Interviewer: The target is an Rrf2 family transcriptional regulator from Alkalicoccobacillus: MRVKGGVEQAACILVILATQIKDVPVKSDVISERLQVSSSYLKKVMRKLVVHNLIQSVSGTNGGFTLARPIEEVTALELFEAIEGTDEFLQLDGVFQRTFPESSFLDKGEEIFKDAFLSAQQSYRERLADFTLEEMLKQITGFKQLELHDWNQTTPQIWSLNTFLKGAGDTK

The starting design is a 79-residue minibinder: SMTAKEQRDNVAALAVFLAEDDEDDEDIDEEDLEEDEAVFELAAELMKNDPDFGENEEDIEFEEEFREALEKFQKRRAR

In silico complex, binder last:
């Protein structure tokens, strides 16, 4: 089982939007350029994020994307499920019943087998639900409060980037 | 939480975004097109069912932009 690259991209999108100056949407071409993805691929990711109420789309000349909710309310689980879905790990198709049709052991054994996988699934869901995107950023940057800038400008130069990428700026 | 107008505008703006021309169309499969189409259908339903929609000039311009986006999407899907 493998987590798809869309989860990492969605996390980066949310970080961009969380650090954008207030009331100014970030344009899609800015996002696609930063992620180095095609515009058609970006549509897939952005559709999922809008539909799952993590971001909002804003129309018009000054449009783009904004957060739908504060970053401190967005969990890693919500991010994961917006991209990967909520399907159960294990779905049974009656193979136990077909293989062992007269065994009374089968009903209990099938339940035990299914419950092992559901329990594992619940464990990772609980782990991801305990992490907000804000908490992850604070651990990475060492800052308690995110600095804002306008991603719609061309490349922000040295000082603004260093203030919220503290770890990356410390060596310069 | 979103109001009904905010939800309508959000979904319609997403539809317009999904309809924009791409430099590389080969990343889109049939499942993605079906999901995109569902966004257009929802936006159209939200506009139709909103009794306040169409009462001002901004709504009229937005509906025209949405209709143009829908035409672009339908042409691309037909290819």
């Amino acid at each position: 089982m493998r987590v798809k690259g869309g989860v990492e991209q969605a996390a980066c999108i949310l970080v961009i939007l969380a650090t954008q100056i207030k009331d100014v949407p970030v344009k899609s071409d800015v996002i696609s350029e930063r992620l180095q993805v095609s515009s058609s691929y970006l549509k897939k990711v952005m559709r999922k994020l809008v539909v799952h109420n993590l971001i909002q789309s804003v129309s018009g000349t000054n449009g783009g994307f904004t957060l739908a909710r504060p970053i401190e309310e967005v969990t890693a689980l919500e991010l994961f499920e917006a991209i990967e879905g909520t399907d159960e790990f294990l779905q049974l198709d009656g193979v136990f019943q077909r293989t062992f049709p007269e065994s009374s052991f089968l009903d209990k054994g099938e339940e035990i087998f299914k419950d092992a996988f559901l329990s594992a699934q619940q464990s990772y869901r609980e782990r991801l639900a305990d992490f907000t995107l804000e908490e992850m950023l604070k651990q990475i940057t060492g800052f308690k409060q995110l600095e804002l800038h306008d991603w719609n400008q061309t490349t922000p130069q040295i000082w603004s980037l260093n203030t919220f990428l503290k770890g990356a700026g410390d060596t310069k | 939480s979103m109001t009904a107008k905010e939800q309508r505008d959000n979904v319609a703006a997403l539809a317009v975004f999904l309809a924009e021309d791409d430099e590389d169309d080969e990343d889109i499969d049939e499942e993605d097109l079906e999901e995109d189409e569902a966004v257009f259908e929802l936006a159209a339903e939200l506009m139709k069912n909103d009794p306040d929609f169409g009462e001002n000039e901004e709504d009229i311009e937005f509906e025209e932009e949405f209709r143009e986006a829908l035409e672009k999407f339908q042409k691309r899907r037909a290819r």

Where do they meet?

Designer: The binder's first helix lies against a target helix carrying Lys43, Met46, Arg47 and Val50, and the stretch from Gln56 to Ser59. Acidic residues in the binder's following loop and second helix pair with target Lys43, Lys44 and Arg47. All structures and effects of sequence changes here are computed, not measured.

Interviewer: The first round is F17Y+L42R. Binder Phe17 rests against target Ser28, Lys43, Met46 and Phe65, while binder Leu42 makes no lasting contact. True or false: predicted binding weakens.

Designer: False; it improves, and both replacements stay. Tyr17 keeps the same neighbours, and Arg42 finds no steady partner. A hydroxyl may suit this partly polar pocket, but either replacement could be responsible.

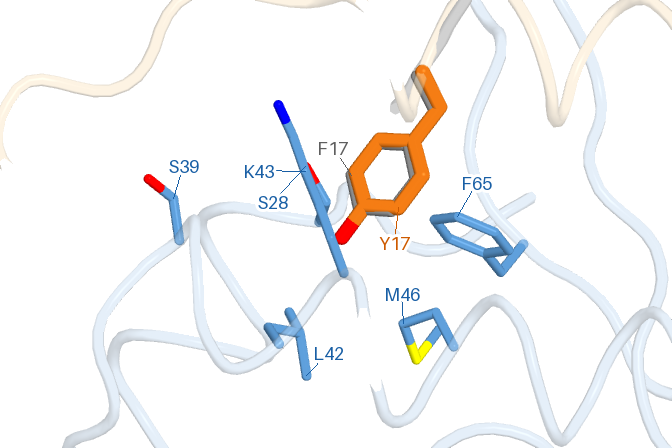
F17Y, old side chain gray and new orange, with target residues in blue, including Ser28, Lys43, Met46 and Phe65. Dashes in these pictures mark polar contacts in a single prediction; the text follows the consensus of the predictions, so the two can differ.

Interviewer: Binder Asn10 touches target Gln56 and hydrogen-bonds to the Ser57 backbone. Does N10S leave binding intact?

Designer: Yes, and it is predicted to improve it, so it is kept. Serine preserves both contacts, and binder Met2 now also reaches target Ala68. The shorter side chain may let the helix settle against the strand.

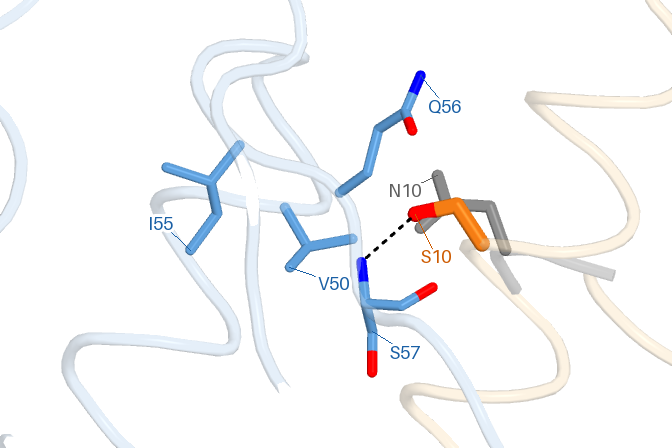
N10S beside target Val50, Gln56 and Ser57.

Interviewer: Binder Leu18 lies against target Lys43 and Arg47, its backbone hydrogen-bonded to that lysine; binder Glu26 has no regular partner. Is L18V+E26I worse than the best design so far?

Designer: Yes, the prediction is far worse. Val18 only grazes Lys43, and binder Asp22 loses its hydrogen bond to target Ser39. Valine probably lacks leucine's reach, though Ile26, still without a partner, may contribute.

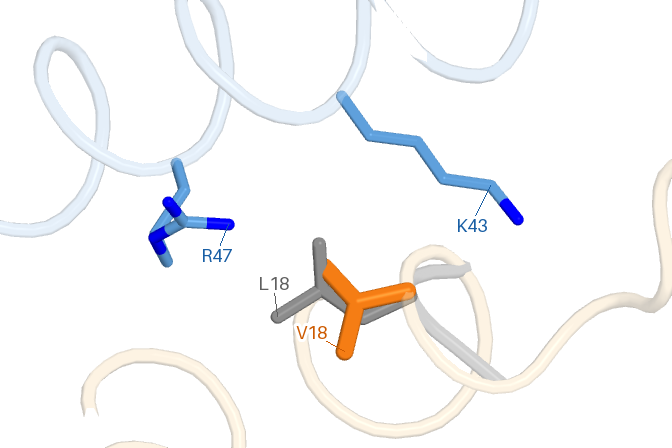
L18V with target Lys43 and Arg47.

Interviewer: Would Y17Q, replacing the ring beside target Met46 and Phe65, be a gain or a loss?

Designer: A large predicted loss. The binder can no longer be placed reliably on the target. Flexible, polar glutamine presumably cannot supply the broad packing surface of a ring.

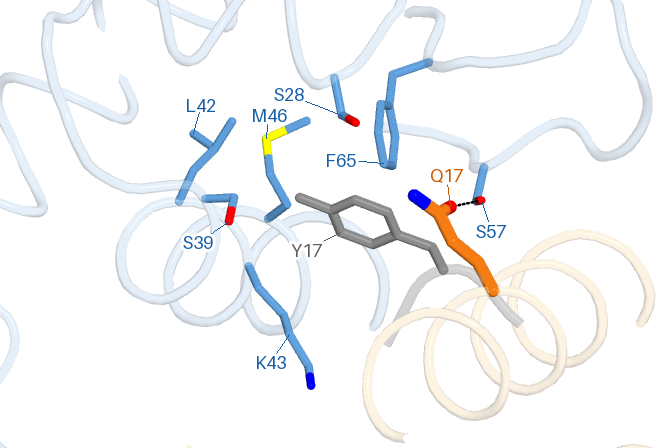
Y17Q among target Ser28, Lys43, Met46 and Phe65.

Interviewer: Ala38, in the binder's second helix, has no stable target contact. Briefly: A38K and binding?

Designer: No appreciable predicted effect, and it is not kept. Lys38 also stays clear, and binder Glu35 loses its salt bridge to target Arg47, apparently at little cost.

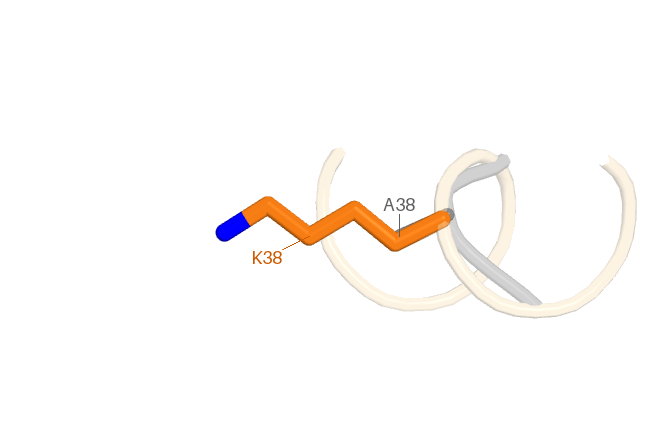
A38K, with no target residue near enough to draw.

Interviewer: Binder Ala19 just brushes target Lys43. Would binding be better or worse after A19M?

Designer: Neither; it is expected to be similar, so alanine stays. Methionine makes no more contact despite its size. Binder Asp22 loses its bonds to target Ser39 and Lys43, suggesting they are dispensable.

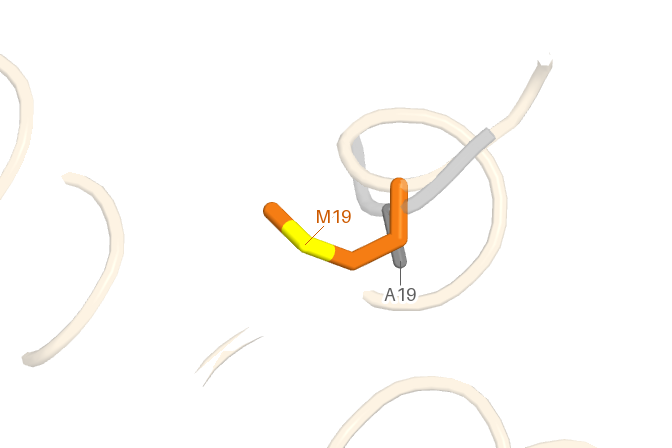
A19M, with no target residue within drawing range.

Interviewer: Glu20, in the binder's loop, hydrogen-bonds through its backbone to target Lys43. True or false: with E20K, the binder binds less well.

Designer: False; it is predicted to bind about as well, and Glu20 remains. The bond survives, probably because a backbone contact depends little on side-chain charge.

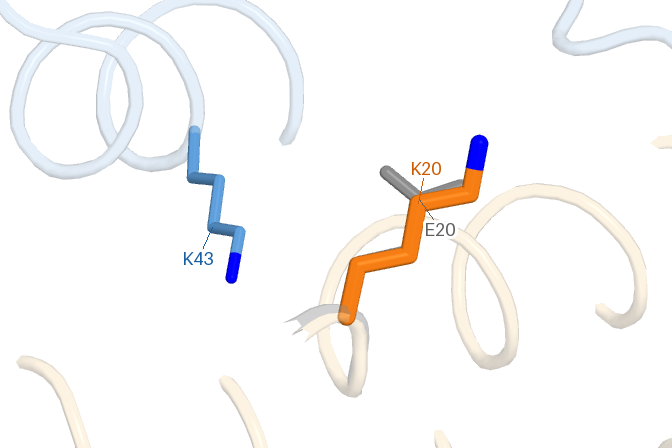
E20K next to target Lys43.

Interviewer: Binder Met2 touches target Gln56 and Ala68, and binder Leu14 sits against target Arg47 and Val50. Does M2R+L14E leave binding intact?

Designer: No, it severely impairs predicted binding, leaving no trustworthy arrangement of the complex. Burying a charge against Val50 is a plausible cause, but the effect of Arg2 cannot be separated out.

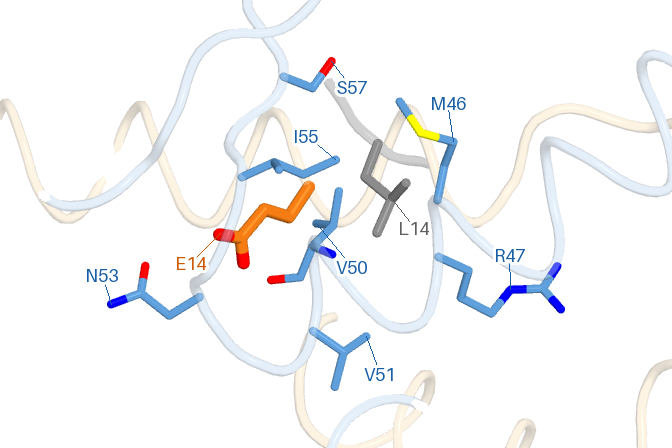
L14E with target Met46, Arg47, Val50 and Val51.

Interviewer: Binder Val11 has no consistent contact, and Phe62, in the third helix, leans on target Ser59. Is V11Y+F62R worse than the best design so far?

Designer: No, it is predicted to be better, and both carry forward. Tyr11 reaches target Val51, while Arg62 only skims Ser59. The added hydrophobic contact may explain the gain, though neither replacement appears alone.

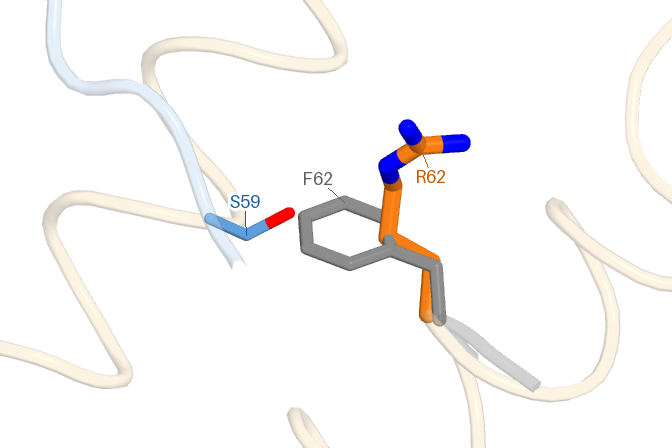
F62R beside target Ser59.

Interviewer: Binder Glu6 grazes target Gln56, and binder Val39 rests on target Arg47. Would E6N+V39D be a gain or a loss?

Designer: A large computed loss. Asn6 still grazes Gln56, and Asp39 gains a salt bridge to Arg47, but binder Asp32 loses its own, and binder Met2 loses its contacts. Another carboxylate may overcrowd an already acidic patch, although Asn6 could matter too.

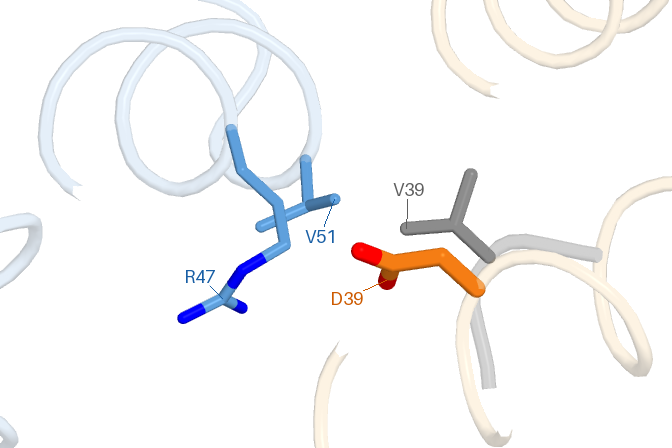
V39D with target Arg47 and Val51.

Interviewer: Binder Tyr17 and Leu18 both lie against target Lys43, among other residues. Briefly: Y17F+L18T and binding?

Designer: The prediction is that it impairs it greatly. Phe17 keeps the ring's contacts, whereas Thr18 retains the backbone hydrogen bond but loses the packing against target Lys43 and Arg47. As with valine, a short, beta-branched residue seems unsuitable, though the missing hydroxyl at 17 may add to the loss.

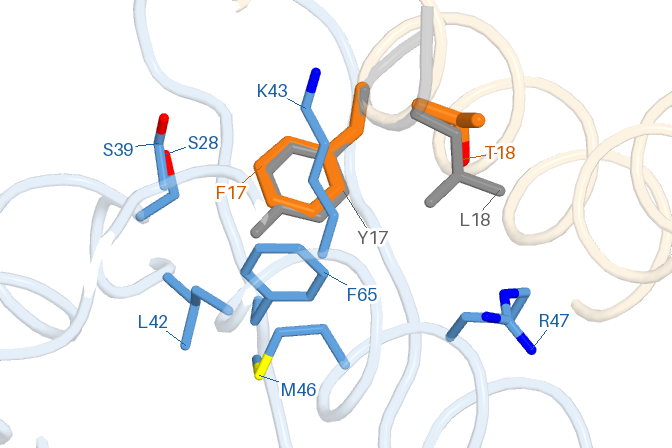
Y17F+L18T among target Lys43, Met46, Arg47 and Phe65.

Interviewer: Binder Tyr11 covers target Val51, and Tyr17 fills the pocket by target Met46. Would binding be better or worse after Y11D+Y17F?

Designer: Worse, by the prediction. Asp11 gives up Val51 and scarcely reaches target Val50, while Phe17 keeps its neighbours. Lost packing at 11 is a likely contributor, and a new hydrogen bond from binder Asp24 to target Ser38 does not compensate.

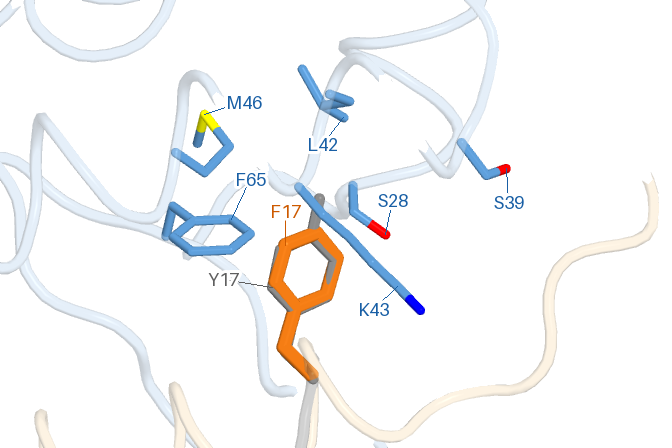
Y17F with target Ser28, Lys43, Met46 and Phe65.

Interviewer: Binder Ser10 meets target Gln56 and the Ser57 backbone. True or false: with S10L, binding falls below the best design so far.

Designer: True, it is predicted to bind far less well. Leu10 loses the hydrogen bond and touches target Val50 instead, while binder Met2 and Tyr11 lose their contacts. A bulky, nonpolar side chain probably displaces this end of the helix.

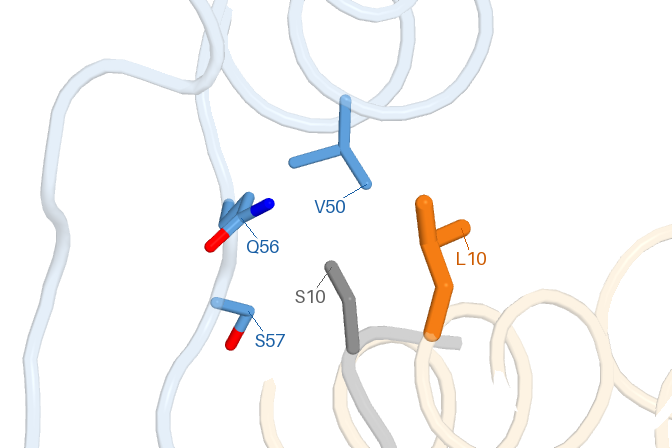
S10L beside target Val50, Gln56 and Ser57.

Interviewer: Binder Glu65 brushes target Ser59, and binder Arg76 sits near the likewise positive target Lys43. Does E65D+R76K leave binding intact?

Designer: Yes, predicted binding is essentially untouched, and the pair is not adopted. Asp65 loses a marginal contact and Lys76 keeps the same charge near Lys43, so presumably little of importance changes.

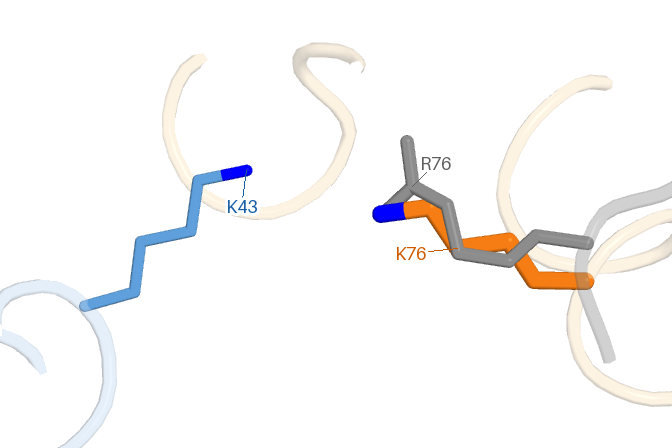
R76K near target Lys43.

Interviewer: Binder Glu35 forms a salt bridge with target Arg47, and binder Arg62 skims target Ser59. Is E35K+R62K worse at binding?

Designer: No, it is computed to be equivalent. Lys35 still lies against Arg47 despite their like charges, and Lys62 still skims Ser59. New hydrogen bonds from binder Asp24 and Glu26 to target Ser38 and Ser40 may offset the lost bridge.

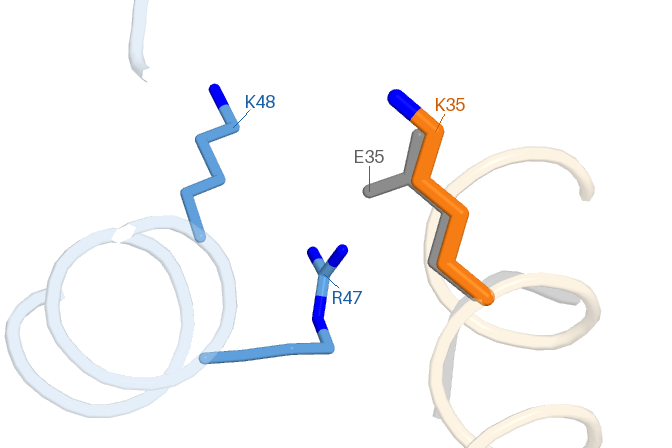
E35K with target Arg47 and Lys48.

Interviewer: Which design comes out best overall?

Designer: The one carrying N10S+V11Y+F17Y+L42R+F62R, with a confidently modelled interface and far better predicted binding than the start: SMTAKEQRDSYAALAVYLAEDDEDDEDIDEEDLEEDEAVFERAAELMKNDPDFGENEEDIEREEEFREALEKFQKRRAR

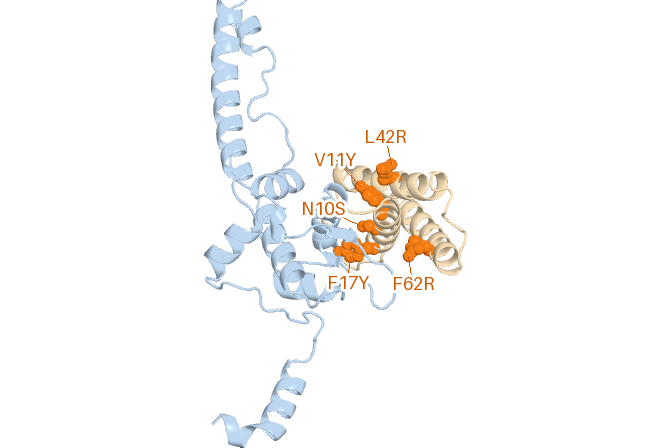
The final complex, target pale blue and binder pale orange, with side chains that differ from the start as orange spheres.

Interviewer: What does this target want from a binder?

Designer: The predictions favor a closely fitted first helix. That means a small hydrogen-bonding residue at 10 for the target's Ser57 backbone, and an aromatic ring at 17 against target Met46 and Phe65. Paired replacements also suggest tyrosine at 11 over target Val51, and leucines at 14 and 18 against target Val50 and the long stems of Arg47 and Lys43.

Acidic binder residues complement the target's positive helix, although the salt bridges from Asp22 and Glu35 each seem expendable. The predictions disfavor bulky leucine at 10 and loss of the ring at 17 and, less certainly, short branched residues at 18 and negative charge at 11, 14 or 39.